Student: The target is a truncated MobA family endonuclease relaxase from Streptococcus, possibly a single domain of it. Its sequence is: MIELSNTNKQYQEIKDELVLEIAEIDMKLEETQEKIATLNKMVEVLINLKSEDHETRKLAKYDFAQMNMTESITLDRLNTDILKLQQELGNEINEYEEIARRQDSFVKIINTNKFTVLKFHENALLE

The starting design is a 65-residue minibinder: DIRSALRGVRSVLEKALKGFRKAVRGRRDSDDDDDDDAKEKPKYYGKALKVALEAFKDLVEAFLS

Structure prediction before any mutation:
Amino acid sequence: MIELSNTNKQYQEIKDELVLEIAEIDMKLEETQEKIATLNKMVEVLINLKSEDHETRKLAKYDFAQMNMTESITLDRLNTDILKLQQELGNEINEYEEIARRQDSFVKIINTNKFTVLKFHENALLE
Amino acid sequence: DIRSALRGVRSVLEKALKGFRKAVRGRRDSDDDDDDDAKEKPKYYGKALKVALEAFKDLVEAFLS
């Protein structure tokens, strides 16, 4: 019984570590999500700069000025930002897949150990 | 037109990322290892994100060139 209590404490510590690692990935994904939202706002302004509607173009020119960019460097900036986002998102997806694989393997080990302990305990009680 | 395609891909990006984060948060709190949807949905959203972001890059280049 004391040995089972120590094993359960070890299970909880490992489980808690994996949960924290997954939470860290979600925090990185939240940061990436905010960067994508910012990128989407920039692209919307650029679309509206070429609008056929005069009032839409007027508002877009104001919004574009607030971005501290010039039209001459906008494509290079956007290409750089998108490439960085592709790399960041790919890394975050890969990190999640690795931790998820480790978590799945750990759960299988725990369930196997629980079954073994239950069979041992059941046999001891029947004697 | 290319503007409609850009706005469409934007929507796909936002939805796919929201879906991926929902799946990630769901796995953090789940003790159920028999949930096949929890294992398959992150793979789906991850693939969708990569494809959508590549399409978005191509459309931005086409729109601004």

How does it sit?

Tutor: It lays two helices along the target's helices. Binder helix 1 is rich in arginine: R7 and R10 pair with target E44, R21 with D26 and E30, and R27 with D104, while F20 rests against L29, I93 and Y96. Helix 2 makes mostly hydrophobic contacts, with L49, L53, F56, V60, F63 and L64 facing target residues such as V43, L46, I82 and L89. The loop between them reaches target K15 and V107. Every structure and outcome here is computed rather than measured, reflecting how a predictive model judges the interface.

Student: What happens when the binder gets L6I+R27D+K57A?

Tutor: It ranks worse than the start. Position 6 keeps target I47 but loses V43, and A57 keeps I82 but loses L83. The short, acidic D27 gives up all of the arginine's contacts, including the salt bridge to target D104 and hydrogen bonds to Y96 and Q103. That looks the likeliest cost, though this mutant doesn't isolate it.

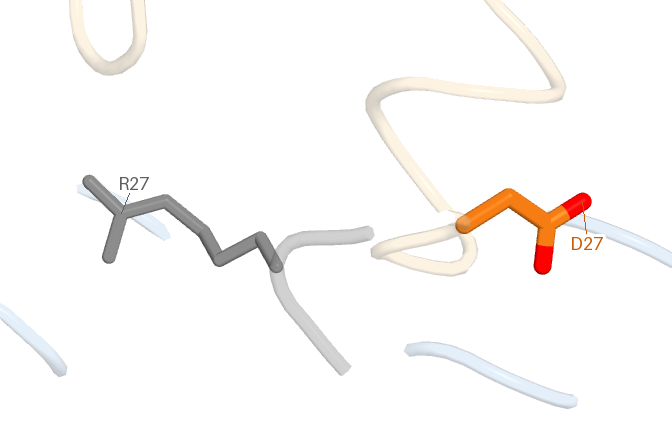
R27D, with the old binder overlaid on the new pose, the old side chain gray and the new orange; target residues, blue in these close-ups, are too distant to appear. In every panel, a dashed line is a polar contact in that particular model; some don't hold up in repeat predictions, and the text doesn't count them.

Student: And R21N+K39R+L53Y?

Tutor: That ranks far worse, and the binder has no reliable placement. Asparagine cannot replace R21's salt bridges to target D26 and E30, and tyrosine brings a hydroxyl to a position facing I82 and L85. Either could matter.

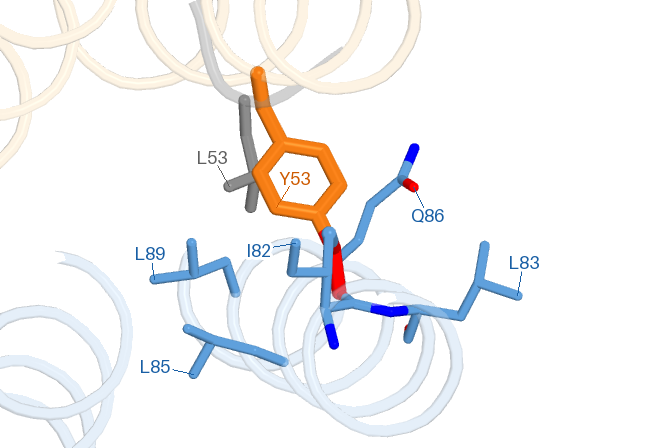
L53Y beside target I82, L83, L85, Q86 and L89.

Student: How about R3Y+L6F+K57N?

Tutor: It is predicted to impair binding greatly. Both rings still meet target I47, with Y3 adding K50 and F6 keeping V43. However, N57 only grazes I82 and L83, where lysine packed, and binder R7 loses its salt bridge to E44. The blame can't be divided.

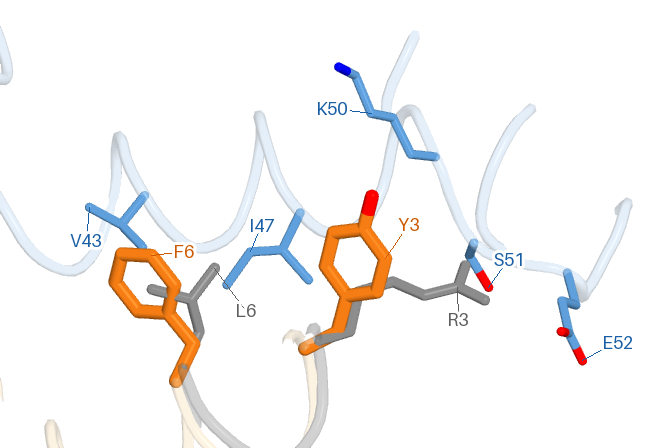
R3Y and L6F near target V43, I47 and K50.

Student: What does R7Y+K50R+F63I do?

Tutor: The ranking hardly moves. Y7 drops the links to target E44 and N48, and the smaller I63 holds only I47, letting go of L46 and K50. Binder R50 stays on I93 and adds a hydrogen bond to N94. Gains may offset losses, or these contacts may matter little.

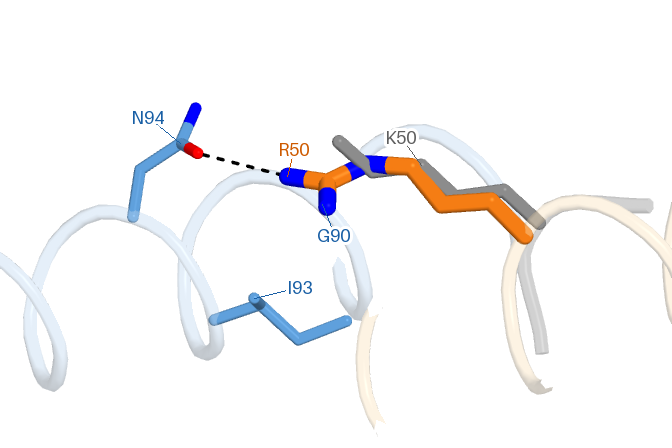
K50R with target G90, I93 and N94.

Student: What about F20M+D33L+F56N?

Tutor: This mutant ranks far worse, and the pose shifts. M20 keeps the same neighbors, while binder L33 moves from target V107 to F106. N56 abandons the patch of L39, V43 and I82. A small polar amide is a poor match for that greasy surface, so F56N is my main suspect.

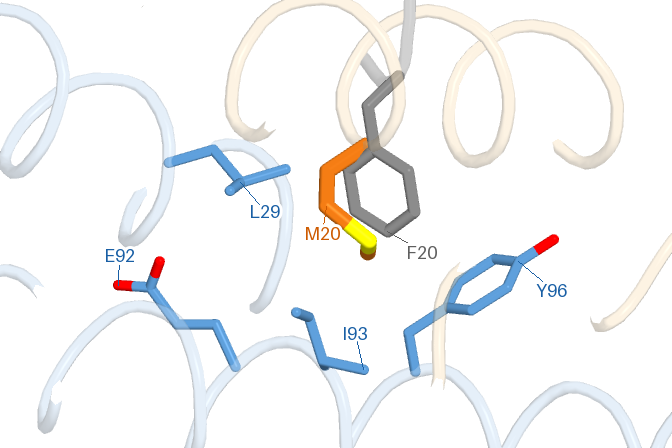
F20M among target L29, I93 and Y96.

Student: And K57W alone?

Tutor: Predicted binding is much poorer. Tryptophan keeps target I82 and L83 and adds N79 and Q86, but elsewhere binder L6 loses V43, R27 stops packing on Q103, and D31 loses its salt bridge to K15. The bulky ring may disturb how the whole binder sits.

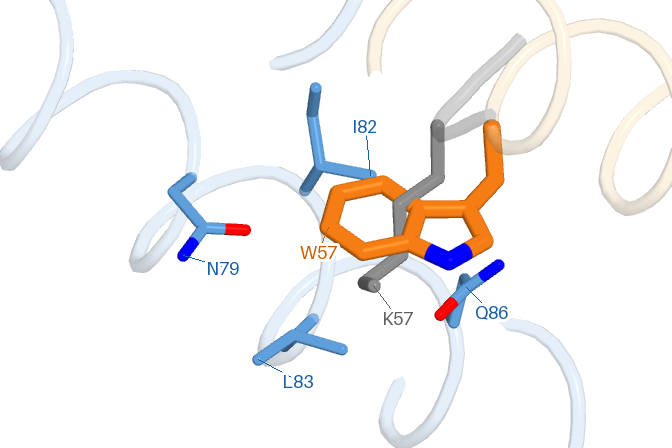
K57W against target N79, I82, L83 and Q86.

Student: How does L49F fare?

Tutor: It ranks far worse. Phenylalanine keeps leucine's contact with target L89 and adds I36, so the contacts don't explain the drop. Perhaps the rigid ring fits this space poorly.

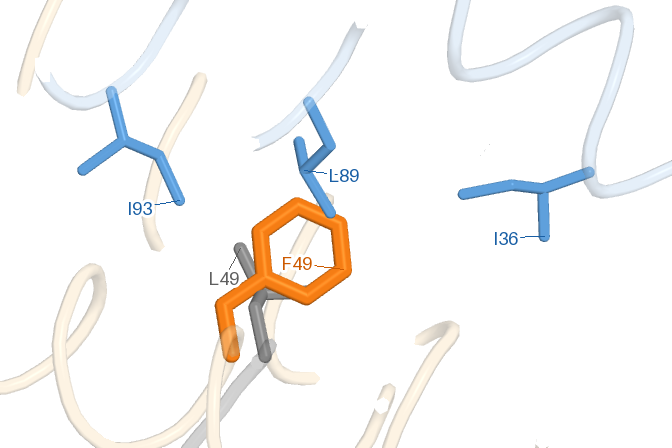
L49F near target I36, L89 and I93.

Student: What comes of R3M+R7H+L17K?

Tutor: A large fall in ranking, with no trustworthy pose. Previously R3 lay on target I47, R7 bonded to E44 and N48, and L17 packed against Q33. The mutant removes two arginines and puts a charge in place of an interface leucine, but their separate effects are unknown.

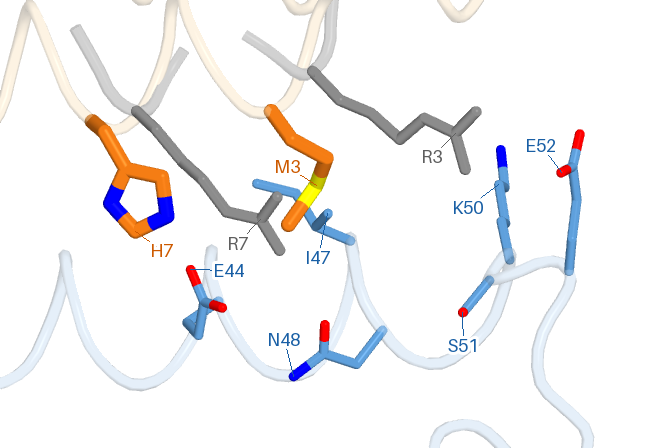
R3M and R7H, overlaid on the earlier design's pose, near target E44, I47 and N48.

Student: And E14D+E61H+F63Y?

Tutor: It ranks worse, so the starting design is still the current lead. The shorter D14 loses the hydrogen bond to target N40, H61 leaves N79, and Y63 retains I47 but not L46 or K50. Each position gives something up, and the losses may accumulate.

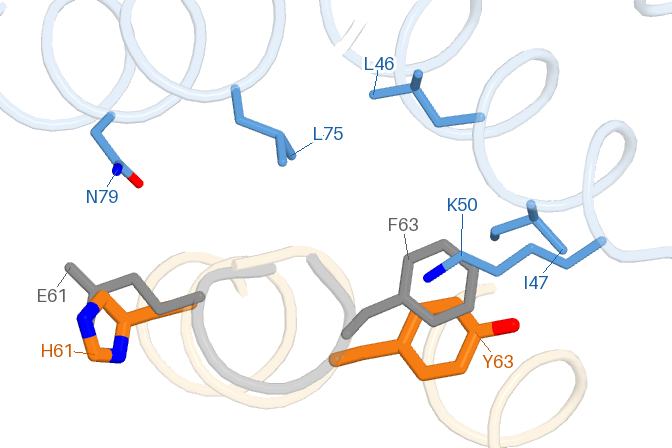
F63Y and E61H with target L46, I47, K50 and N79.

Student: What does L53F do?

Tutor: It is predicted to improve binding and becomes the current lead. Phenylalanine keeps target I82, L85 and Q86 and extends to I36 and L89, apparently filling a hydrophobic hollow that leucine only partly occupies. The earlier tyrosine here came with other mutations, so we can't say its hydroxyl caused that setback.

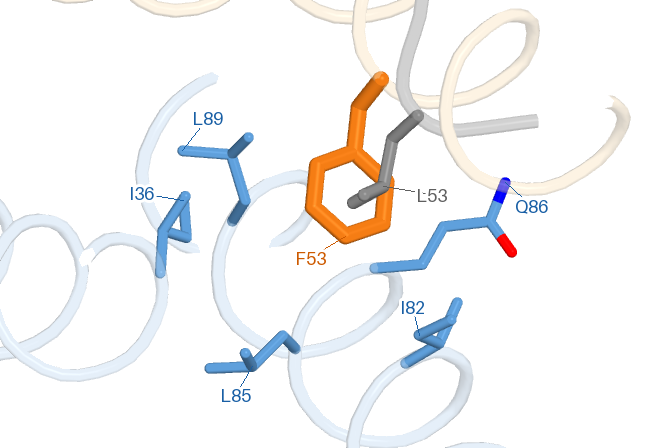
L53F among target I36, I82, L85, Q86 and L89.

Student: On that lead, what about R10N+A23F+K50N+V60I?

Tutor: It ranks far worse. F23 gains packing on target Y96, and I60 keeps L78 and I82. But N10 forfeits the salt bridge to E44, binder N50 trades I93 and N94 for a hydrogen bond to Q86, and F53 comes off I82. Shortening the two basic side chains may contribute, though neither change is isolated.

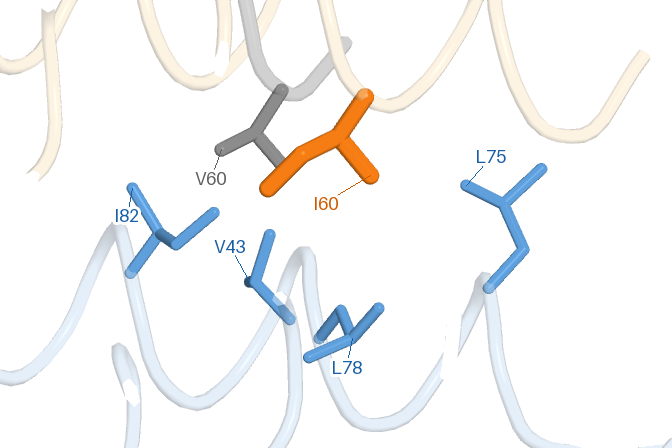
V60I near target V43, L75, L78 and I82.

Student: And R27D by itself?

Tutor: That is predicted to impair binding. Arginine reaches target Y96, A100, Q103 and D104, whereas aspartate makes no lasting contact. With only one mutation, the cost belongs to position 27, probably because this site wants both length and positive charge.

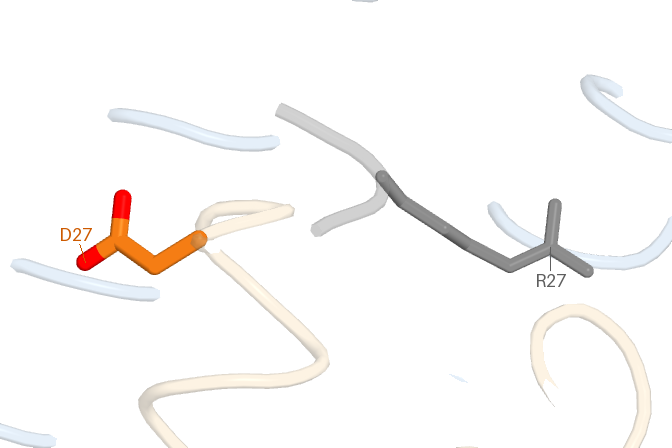
R27D, with the old binder overlaid on the new pose and no target residue near enough to show.

Student: How does L6I+G46A+E61L do?

Tutor: It ranks better, and all three mutations enter the current lead. E61 has no stable partner in the previous lead, while L61 packs against target N79 and I82. I6 keeps I47 but loses V43. A46 merely brushes I93 and E97, as glycine does, though alanine generally steadies a helix. The new packing and a firmer helix are both plausible causes.

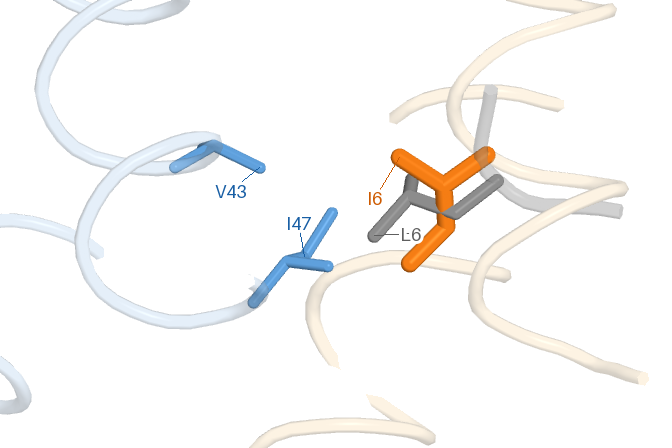
L6I beside target V43 and I47.

Student: What does R27D do in this background?

Tutor: Again it ranks worse. The hydrogen bond to target Y96 and the salt bridge to D104 disappear, and binder D33 in the loop loses Y11. The same result in two backgrounds strengthens the case for arginine here.

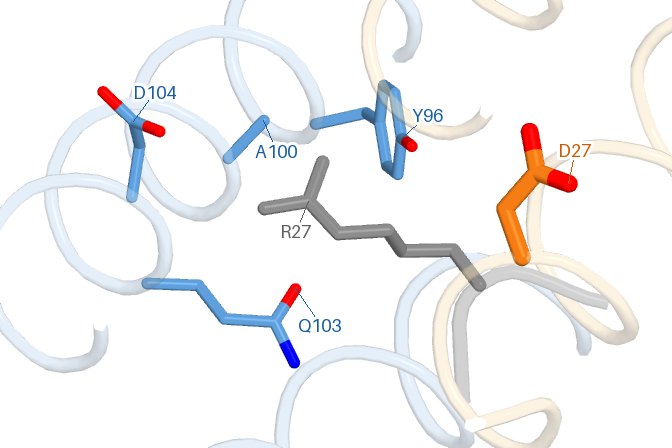
R27D with target Y96, A100, Q103 and D104.

Student: And K39R?

Tutor: Predicted binding is essentially unchanged. Lysine scarcely reaches target D104, while arginine forms a salt bridge with it. That may add little because binder R27 already pairs with D104.

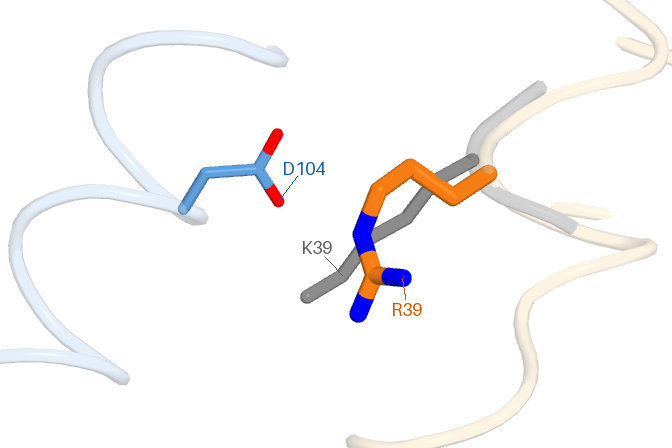
K39R beside target D104.

Student: What about K50R?

Tutor: It ranks level with the current lead and isn't kept. Arginine preserves the packing on target I93 and adds a hydrogen bond to N94 and a salt bridge to E97. Such bonds compete with water, which may explain why they bring no clear gain.

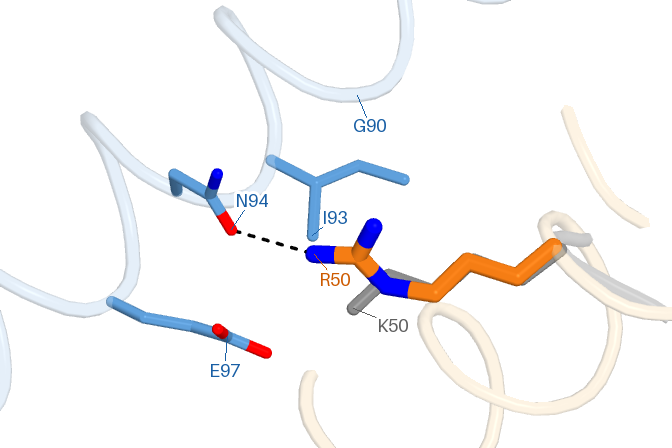
K50R with target I93, N94 and E97.

Student: What happens with I6L+E14R+E54Y+L64P?

Tutor: It ranks far worse, and no dependable pose emerges. I6L just restores the starting residue. The replaced glutamates hydrogen-bond to target N40 and Q86 in the lead, and L64 covers L46, L75 and L78. Proline could distort the helix end, but the charge reversal at 14 or the ring at 54 could also be responsible.

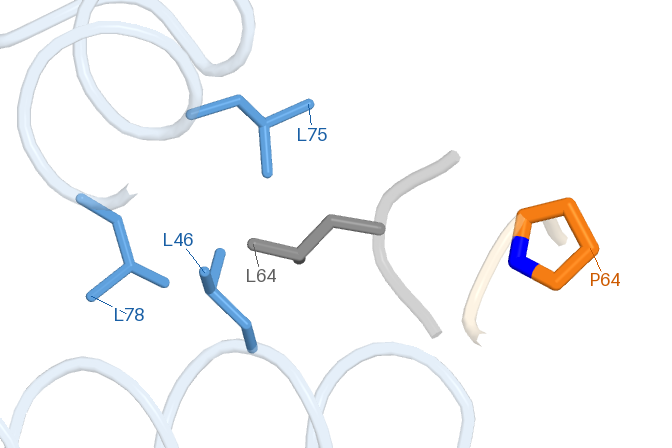
L64P, overlaid on the earlier design's pose, near target L46, L75 and L78.

Student: And K18V+V24L+D33L+L64I?

Tutor: This ranks better and takes over as the current lead. Binder L33 gives up aspartate's hydrogen bond to target Y11 but packs on Y11, I14, K15 and V107, a largely nonpolar patch, and neighboring D34 gains a hydrogen bond to N111. V18, like the lysine, only skims target Q33. L24 keeps Y96 but loses I22, and I64 swaps L46 for N79. The loop packing is an appealing explanation, but D33L isn't isolated, and it also appears in the much poorer mutant with F20M and F56N.

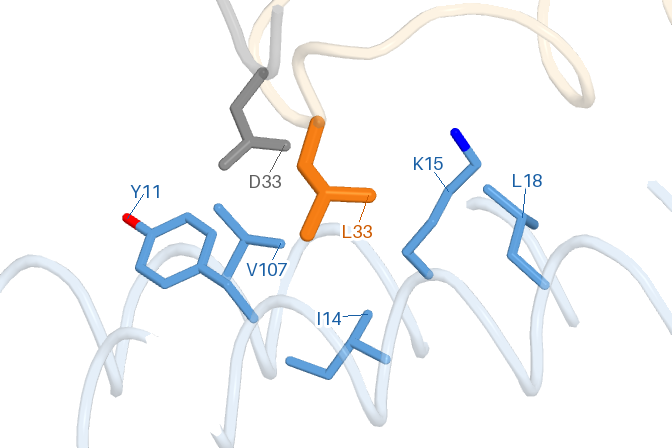
D33L among target Y11, I14, K15 and V107.

Student: How about I6V+L33Q+L61H?

Tutor: There is no clear change in ranking, so the lead stays. V6 still touches target I47, binder Q33 keeps Y11 and V107 but loses I14 and K15, and H61 is left just grazing N79. The contacts don't explain why these losses cost so little, which cautions against crediting either leucine alone for the earlier gains.

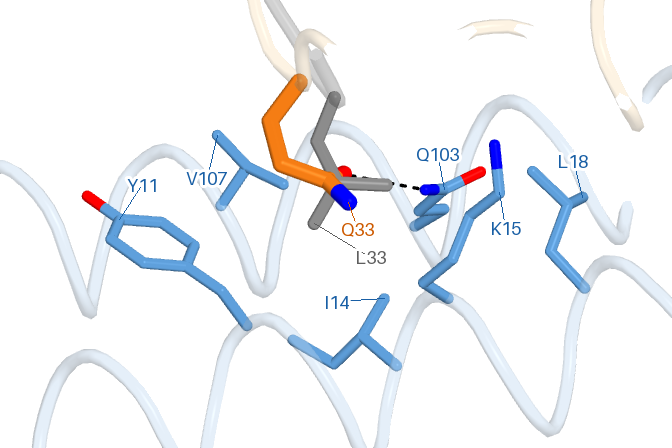
L33Q near target Y11, I14, K15 and V107.

Student: Which design comes out best overall?

Tutor: The one carrying L6I+K18V+V24L+D33L+G46A+L53F+E61L+L64I. It ranks far better than the start, and its interface is predicted with confidence. Its sequence is: DIRSAIRGVRSVLEKALVGFRKALRGRRDSDDLDDDDAKEKPKYYAKALKVAFEAFKDLVLAFIS

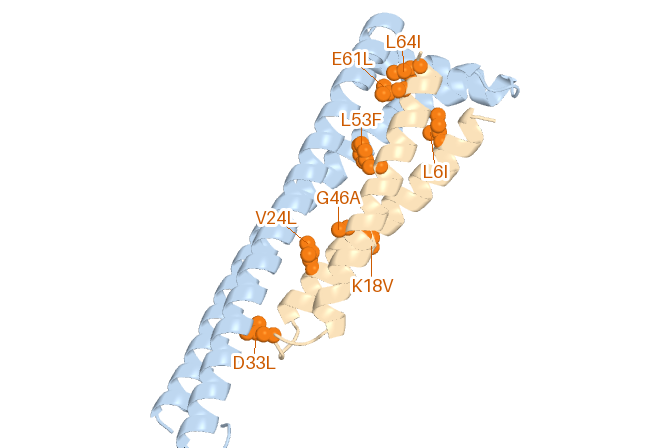
The final complex, with the target pale blue, the binder pale orange and side chains that differ from the start as orange spheres.

Student: So what does this target want from a binder?

Tutor: The predictions favor hydrophobic packing along helix 2 and long, basic side chains along helix 1. The clearest evidence is for phenylalanine at binder position 53, against target I36, I82, L85 and L89, and arginine at 27, reaching Y96 and D104. They also favor leucine over phenylalanine at 49 and lysine over tryptophan at 57.

The best design also keeps F20, F56, V60 and F63 on nonpolar patches, with R10 and R21 paired to target E44, D26 and E30, though none of these is tested alone. Positions 6, 33 and 61 appear more forgiving, and arginine at 39 or 50 adds salt bridges without a predicted benefit.

The predictions argue against aspartate at 27 and bulky rings at 49 or 57, and more tentatively against a polar residue at 56 or proline at 64. Extra contacts alone are a poor guide: added bulk is predicted to help at 53, where the target seems to have room, and to hurt just one helical turn to either side.